A tryptophan on a helix rich in aromatic residues and lysines marked the site studied here, on a YCII-related domain-containing protein from Candidatus Roizmanbacteria. The binder was an antibody Fv.

Target sequence: MKYFVITYIHADIVGWKKYLPTHVFYLHKLSENGTLVISGPFISTPHKSAMFILLTDSQEKAIKLIKKDPLMIHGLVSEYTIAEWNPIFGAFELKKNK

Starting design: VH: EVQLVESGGGLVQPGGSLRLSCAASGFSFKKYIIHWVRQAPGKGLEWVGWILLYWYSQDYADSVKGRFTISADTSKNTAYLQMNSLRAEDTAVYYCARGLQYFDYWGQGTLVTVSS VL: DIQMTQSPSSLSASVGDRVTITCRASQDIYGNVAWYQQKPGKAPKLLIYSFNPKPSGVPSRFSGSGSGTDFTLTISSLQPEDFATYYCQQVESYPFTFGQGTKVEIK

Structure prediction before any mutation:
């Protein structure tokens, strides 16, 4: 299992609001099964953006999960990034597969 | 034990203002959408608006846009519906509901009567 | 906005009857429908979301079905506590609109 840090940027705020409740539901589902490790918006940035971390077997699986996000499906993510992350320091505790 | 409790309803004249409160307990307030839904006497359910603190975002039904404002106070785990320029057609029981896509917990409602 | 047209507006039935209530969406909602029960003087209660998942404590006699734009709530054997008003809601995209309701009354 590997950590993937994803960032989203949203340029179309009107469309984004239309599907935001459906997106939040998707995040809750990923959180319930342990796939979503952490998520939150960036604060005081020039545009709507967020970061979240997925715990998956591969980058390909992480990308498949992103493609199922309602915001991605409806073209409401104007840019995204993905990078594998190796947490070394801090109070962050790794969740084990259940 | 998820709970939502509305308060602040009452009698108000047309053109007046009123603020409703929705006190939430038993869940992480930031992670959920709080919806306001109203029901005029003898009528169906009408969605009014929502707030999601996670994104500092809210929106409204066209029928209330510009007149109603939804806000929240995380320190009190409470959402608010500020209603201005009230009209007779705003007379309803106002519910708050915890949602995401669907509304799994509802308060018991508070009655707002707008009468000239 | 997506409109939800619910029918019938009311019906009369006896205990033990099979009851069906339908909703039609003005466009495809990809199965994103919720059903609520409301008793007089009470808040609505979620019965069904999507087609099958039910909240804990919802009796097995309640079921949902449908596809595309057409959705059905079925009560397989009506019980005395089921006399209430039922609402559908589309939950595909904001604003999340309700059907106008179906009142189920004692015959």

All structures and binding outcomes were computational predictions, not measurements. Binder residues carry the prefix H: (heavy chain) or L: (light chain), target residues carry none, and numbering runs sequentially along each chain. Each mutant was built on and compared with the current lead, initially the starting design.

Mutant 1 combined H:I33->F in CDR-H1 with H:W55->Y in CDR-H2. The isoleucine had touched P21, while the tryptophan had lain against W16, L20, P41, K48, S49 and A50. The binder was predicted to bind about as tightly, and the lead was unchanged. H:F33 additionally reached L20 and V24, whereas H:Y55 kept only W16, L20 and P41, so a gain at one position may have offset a loss at the other.

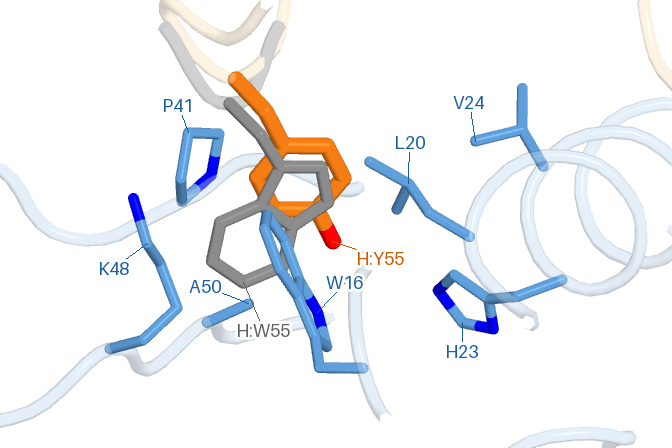
H:W55->Y near W16, L20 and P41, with the old side chain gray, the new one orange and target residues blue. Throughout, dashed lines are the polar contacts of just the one model drawn; the text goes by what most predictions agree on, which may be fewer bonds.

Mutant 2 carried H:W55->P, H:Y56->L and H:Y102->F, replacing the same tryptophan and the tyrosines resting on I43 and F25, respectively. It was classed as strongly affinity-lowering in the prediction and was discarded. No reliable pose emerged. Proline may have both removed a broad packing surface and distorted CDR-H2, although its effect was not isolated.

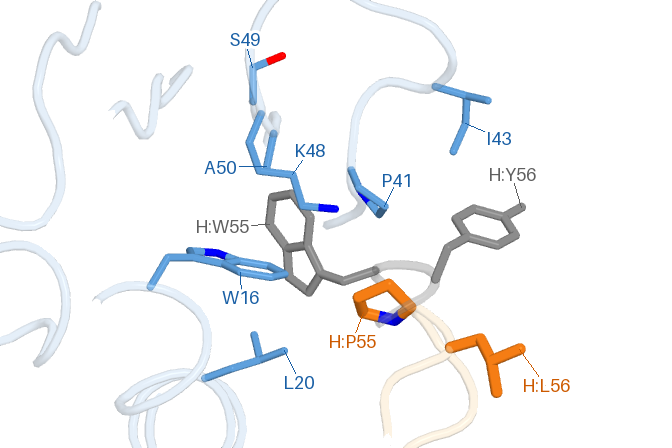
H:W55->P and H:Y56->L near W16, L20, P41 and I43.

Mutant 3 paired H:Y32->S with L:S93->T, at residues that had contacted H28 and Y19, respectively. The binder was expected to hold the target more loosely than the current lead and was set aside. It could not be placed with confidence, so the loss of aromatic packing on H28 remained only a possible cause.

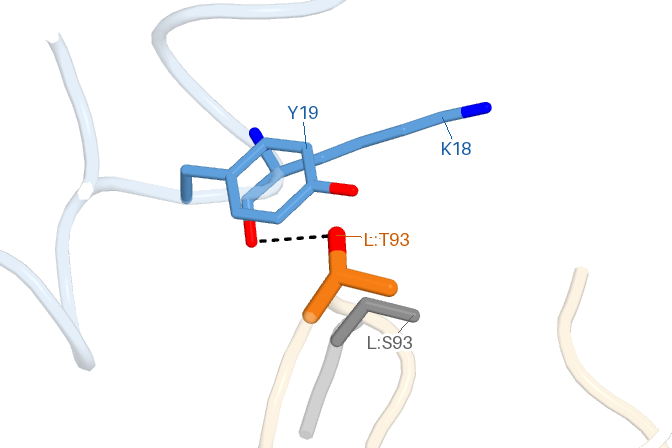
L:S93->T beside K18 and Y19.

Mutant 4 introduced H:L52->K alone, at a CDR-H2 leucine lying against L20. Its effect was to reduce predicted binding sharply, and the leucine was retained. The bound geometry was uncertain, but a positive charge was probably ill suited to a position facing nonpolar L20, with K17 nearby.

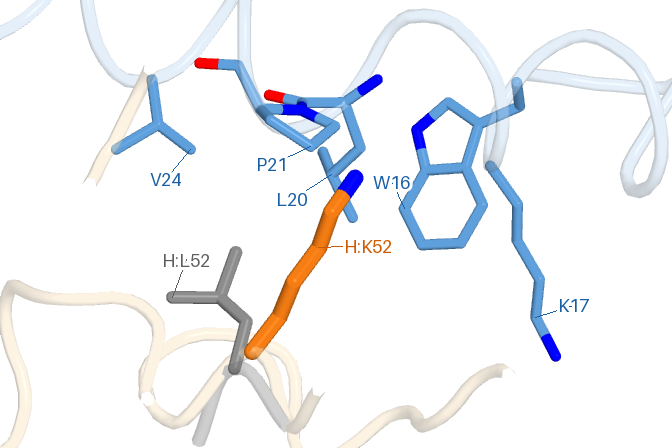
H:L52->K laid onto the earlier design's pose, with W16, K17, L20, P21 and V24.

Mutant 5 comprised H:K31->H, H:D59->E and H:Q101->T. H:K31 had made a backbone hydrogen bond to H28, H:D59 had touched K17, and H:Q101 had met T22 and F25. The computed consequence for complex formation was a loss, and the mutations were dropped. Those contacts all survived, and H:E59 even formed a salt bridge with K17. Among several shifts elsewhere, H:W55 left K48 and S49, but the contacts offered no clear explanation.

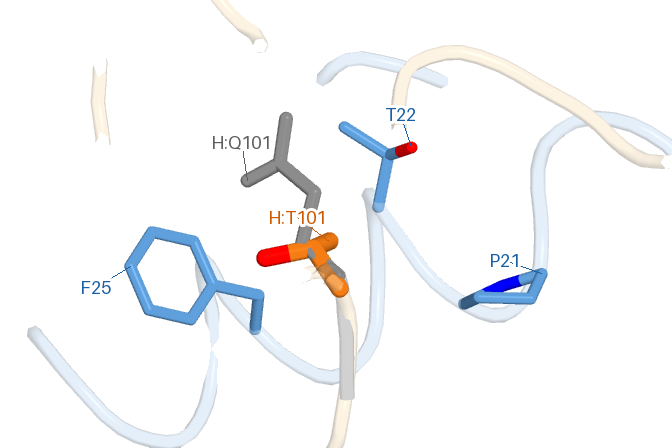
H:Q101->T beside P21, T22 and F25.

Mutant 6 joined H:I33->F with L:S93->R, where the old residues had touched P21 and Y19, respectively. Predicted affinity stood above that of the current lead, and both mutations were carried forward. H:F33 covered L20, P21 and V24, a nonpolar patch well suited to a phenyl ring. L:R93 lay along K18 and Y19, despite bringing its charge close to that of K18. The added packing plausibly outweighed this repulsion and the loss of H28 contacts by H:K31 and H:Y32, though neither mutation could be credited alone.

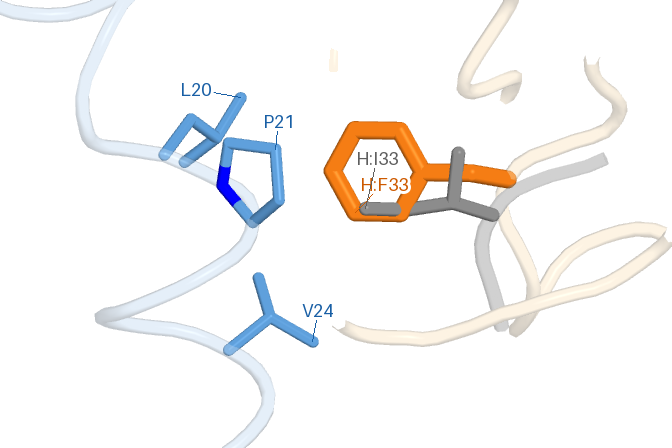
H:I33->F facing L20, P21 and V24.

Mutant 7 altered CDR-H3 and CDR-L3 through H:Q101->N, H:Y102->H and L:E92->D. H:Q101 had contacted T22 and F25, and H:Y102 had rested on F25. L:E92 had touched Y19 and hydrogen-bonded to H74 and, through its backbone, to T22. With these mutations, the binder was predicted to bind more tightly and became the current lead. H:N101 added P21, H:H102 stayed on F25, and L:D92 kept only the T22 bond. Elsewhere, the H28 contacts returned, L:Y30 met H74, and the charge of L:R93 no longer crowded K18. The smaller side chains may jointly have let the loops settle better against the helix.

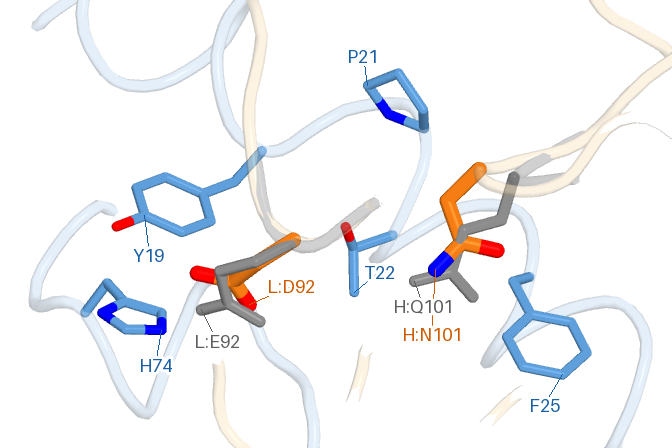
L:E92->D and H:Q101->N with Y19, P21, T22, F25 and H74.

Mutant 8 made the single change H:Y32->N, at the tyrosine lying against H28. The prediction marked it as strongly affinity-lowering, and it was not kept. The asparagine found no stable partner, H:K31 lost its bond to H28, and CDR-H2 gave up contacts with L20 and K48. The ring therefore seemed to help seat the heavy chain beyond its own contact.

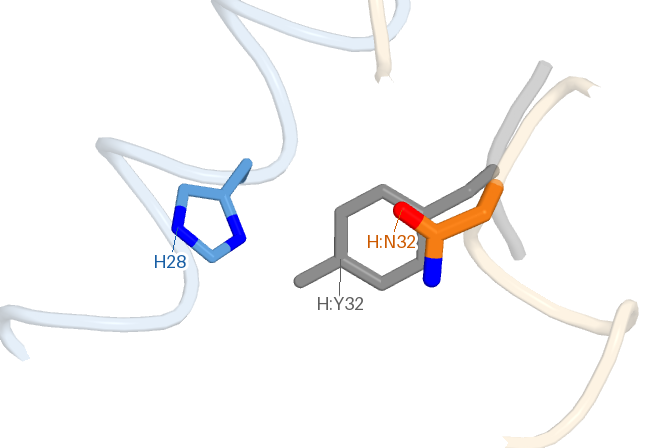
H:Y32->N beside H28.

Mutant 9 contained H:W55->K, H:Y56->L and H:N101->S. H:W55 had spanned W16, L20, P41 and K48 to A50, H:Y56 had grazed I43, and H:N101 had met P21, T22 and F25. In the model, the binder held the target far more loosely than the current lead, which stayed in place. H:K55 reached only W16 and L20, H:L56 made no lasting contact, and H:S101 lost F25. The L:D92 bond to T22 also disappeared. Thinner packing in two loops at once was the likely cause.

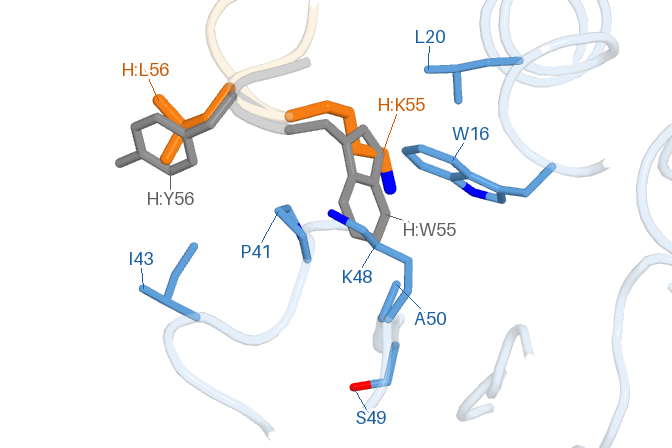
H:W55->K and H:Y56->L near W16, L20, P41 and I43.

Mutant 10 coupled H:W55->Y with the reversion L:R93->S. The tryptophan had covered its usual patch, while the arginine had touched K18 and Y19 and hydrogen-bonded to the latter. The net effect was to reduce predicted binding, so neither mutation was adopted. H:Y55 again fell short of K48, S49 and A50, and L:S93 kept the packing without the hydrogen bond. New bonds from H:Y54 to the backbone of S39 and G40 apparently did not compensate.

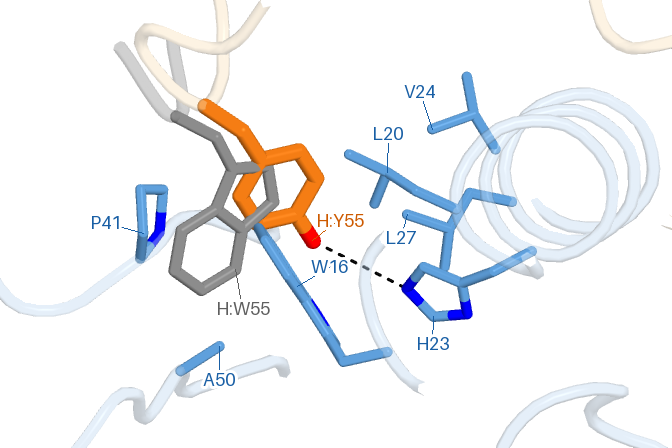
H:W55->Y with W16, L20, V24, P41 and A50.

Mutant 11 introduced H:Q58->Y and L:V91->Y, at residues whose backbones had hydrogen-bonded to K17 and T22, respectively. The modelled result for complex formation was a large loss, and the lead was unchanged. H:Y58 merely brushed K17, whereas L:Y91 kept its bond. L:Y94 also left K17, although H:D59 gained a salt bridge there. The bulky rings may have disturbed positions that engaged the target through the main chain.

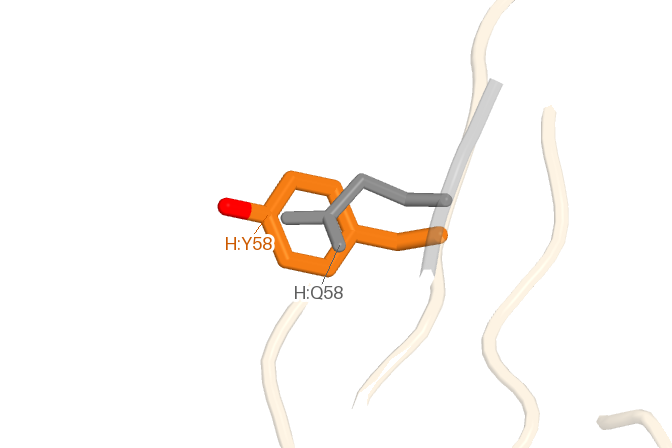
H:Q58->Y, with no target residue close enough to be drawn.

Mutant 12 combined H:F33->V with H:W50->D. The phenylalanine had covered L20, P21 and V24, and the tryptophan had touched K17. Computed affinity stood roughly level with that of the current lead, which was retained. Both new residues only grazed P21, and H:W55 moved from W16 and P41 to V24. A salt bridge from H:D59 to K17 and packing of L:Y94 on P21 may have compensated, but the contacts did not fully explain this tolerance.

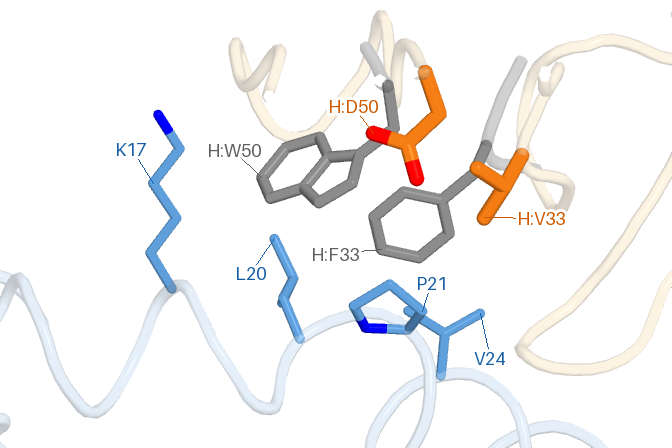
H:F33->V and H:W50->D near K17, L20, P21 and V24.

Mutant 13 carried only H:N101->L, at the asparagine set against P21, T22 and F25. The binder was predicted to bind less tightly, and the asparagine stayed. Leucine touched the same residues, yet the light chain lost the contacts of L:Y30 with H74 and L:Y49 with F25, along with the L:D92 bond to T22. A bulkier, nonpolar side chain probably displaced its light-chain neighbors.

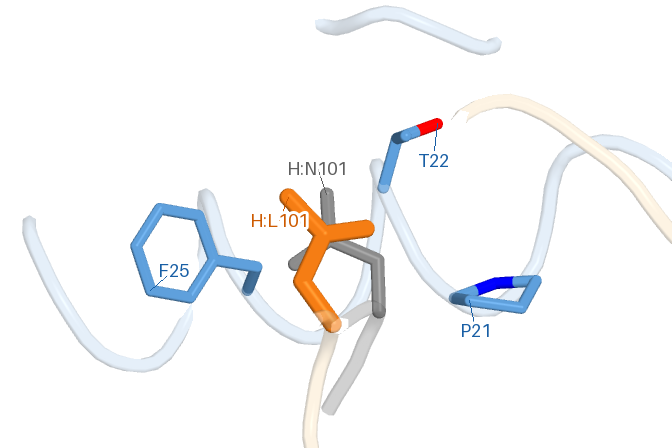
H:N101->L beside P21, T22 and F25.

Mutant 14 brought together H:W55->Y, H:N101->Q and L:R93->S. The old residues had engaged, in turn, the patch around W16 and P41, the helix at P21, T22 and F25, and K18 with Y19. The variant was rated as strongly lowering predicted affinity and was discarded. H:Y55 lost K48, S49 and A50, H:Q101 lost P21, L:S93 lacked the Y19 bond, and CDR-H1 released H28. Since it differed from mutant 10 only at H:101, the larger drop suggested that asparagine fitted better than the longer glutamine, at least in this background.

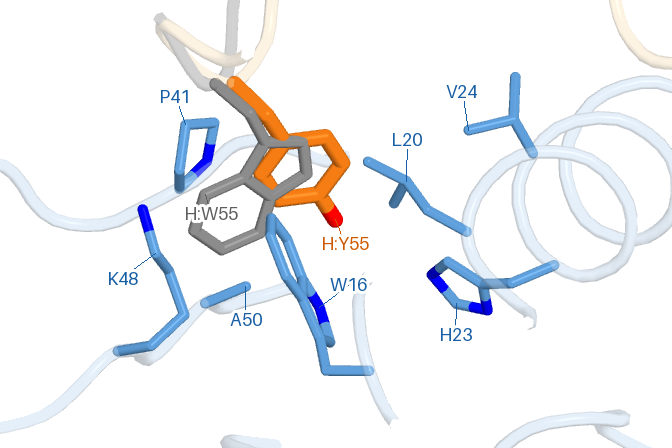
H:W55->Y with W16, L20, P41, K48 and A50.

Mutant 15 comprised H:K31->D, L:K54->L and L:D92->L. H:K31 and L:D92 had made backbone hydrogen bonds to H28 and T22, respectively, while L:K54 in CDR-L2 had no persistent contact. The binder was expected to hold the target much more loosely than the current lead and was dropped. Without a dependable pose, the loss could not be traced to any one mutation.

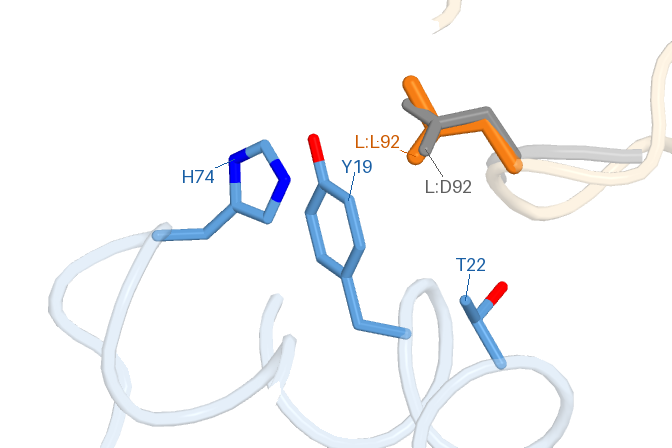
L:D92->L near Y19, T22 and H74.

Mutant 16 paired H:L100->R with L:N32->E. The leucine had rested on F25 and H28, and the asparagine had lightly touched T22. Together, the mutations greatly reduced predicted binding, and neither was kept. H:R100 added V24 and a hydrogen bond to H28, and L:E32 packed against T22. However, H:K31 and H:Y32 lost H28, and H:W50 lost K17. The arginine may have competed with CDR-H1 for H28, and burying either new charge could have been costly.

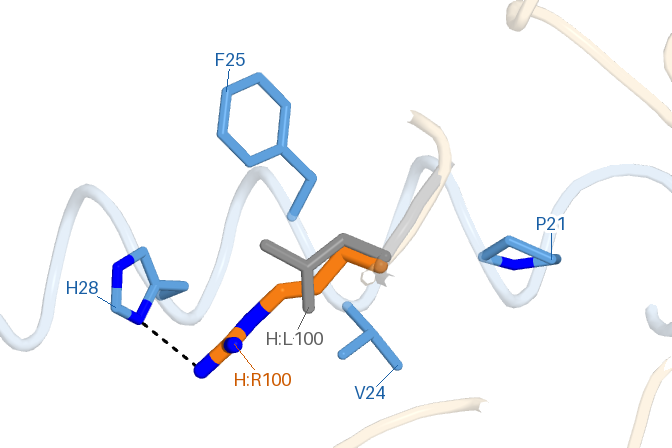
H:L100->R with P21, V24, F25 and H28.

Mutant 17 made the single change L:Y94->V in CDR-L3. The tyrosine had lain against K17 and K18 and shared a backbone-to-backbone hydrogen bond with K18. The predicted consequence for complex formation was a gain, and this mutant became the current lead. Valine kept both the bond and the packing at K18. H:W50 now reached L20 and P21, and the H:W55 backbone bonded to K48, although H:L52 left L20. The smaller side chain probably made room for CDR-H2 to settle.

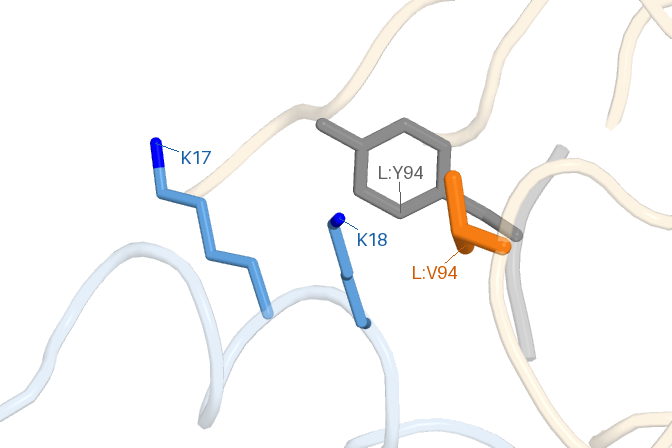
L:Y94->V beside K17 and K18.

Mutant 17 was the best design overall, with a confidently modelled interface and far better predicted binding than the start. It carried H:I33->F, H:Q101->N, H:Y102->H, L:E92->D, L:S93->R and L:Y94->V.

Final design: VH: EVQLVESGGGLVQPGGSLRLSCAASGFSFKKYFIHWVRQAPGKGLEWVGWILLYWYSQDYADSVKGRFTISADTSKNTAYLQMNSLRAEDTAVYYCARGLNHFDYWGQGTLVTVSS VL: DIQMTQSPSSLSASVGDRVTITCRASQDIYGNVAWYQQKPGKAPKLLIYSFNPKPSGVPSRFSGSGSGTDFTLTISSLQPEDFATYYCQQVDRVPFTFGQGTKVEIK

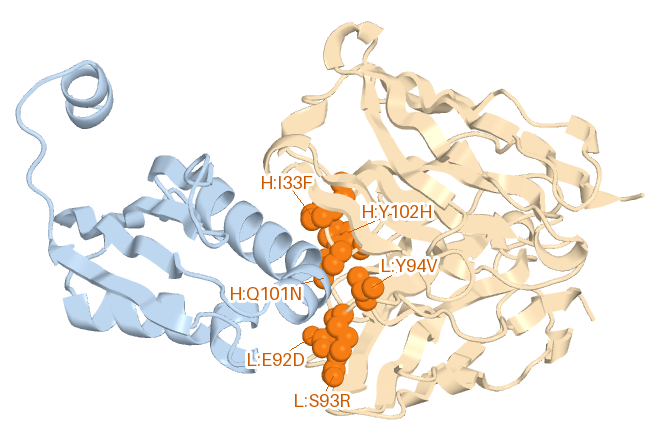
The final complex, with the target pale blue, the binder pale orange and side chains differing from the start as orange spheres.

The predictions favored a tryptophan at H:55, spanning W16, L20, P41 and K48 to A50, together with nonpolar cover for the helix. H:F33 and H:W50 supplied that cover around L20 and P21, although their joint replacement was tolerated, and H:L100 supplied it at F25 and H28. Near T22 and F25, compact polar residues were preferred, most clearly asparagine at H:101, accompanied by H:H102 and L:D92. CDR-L3 did best with backbone bonds to T22 and K18, arginine at L:93 against Y19, and valine rather than tyrosine at L:94.

The predictions argued against lysine at H:52, asparagine in place of H:Y32 and leucine at H:101, even though H:52 and H:32 were not among the final contacts. Less directly, combined mutations disfavored replacing H:W55, adding rings at H:58 and L:91, and placing charges at H:100 and L:32. An extra salt bridge or hydrogen bond did not ensure better predicted binding when neighboring loops lost their hold on the target.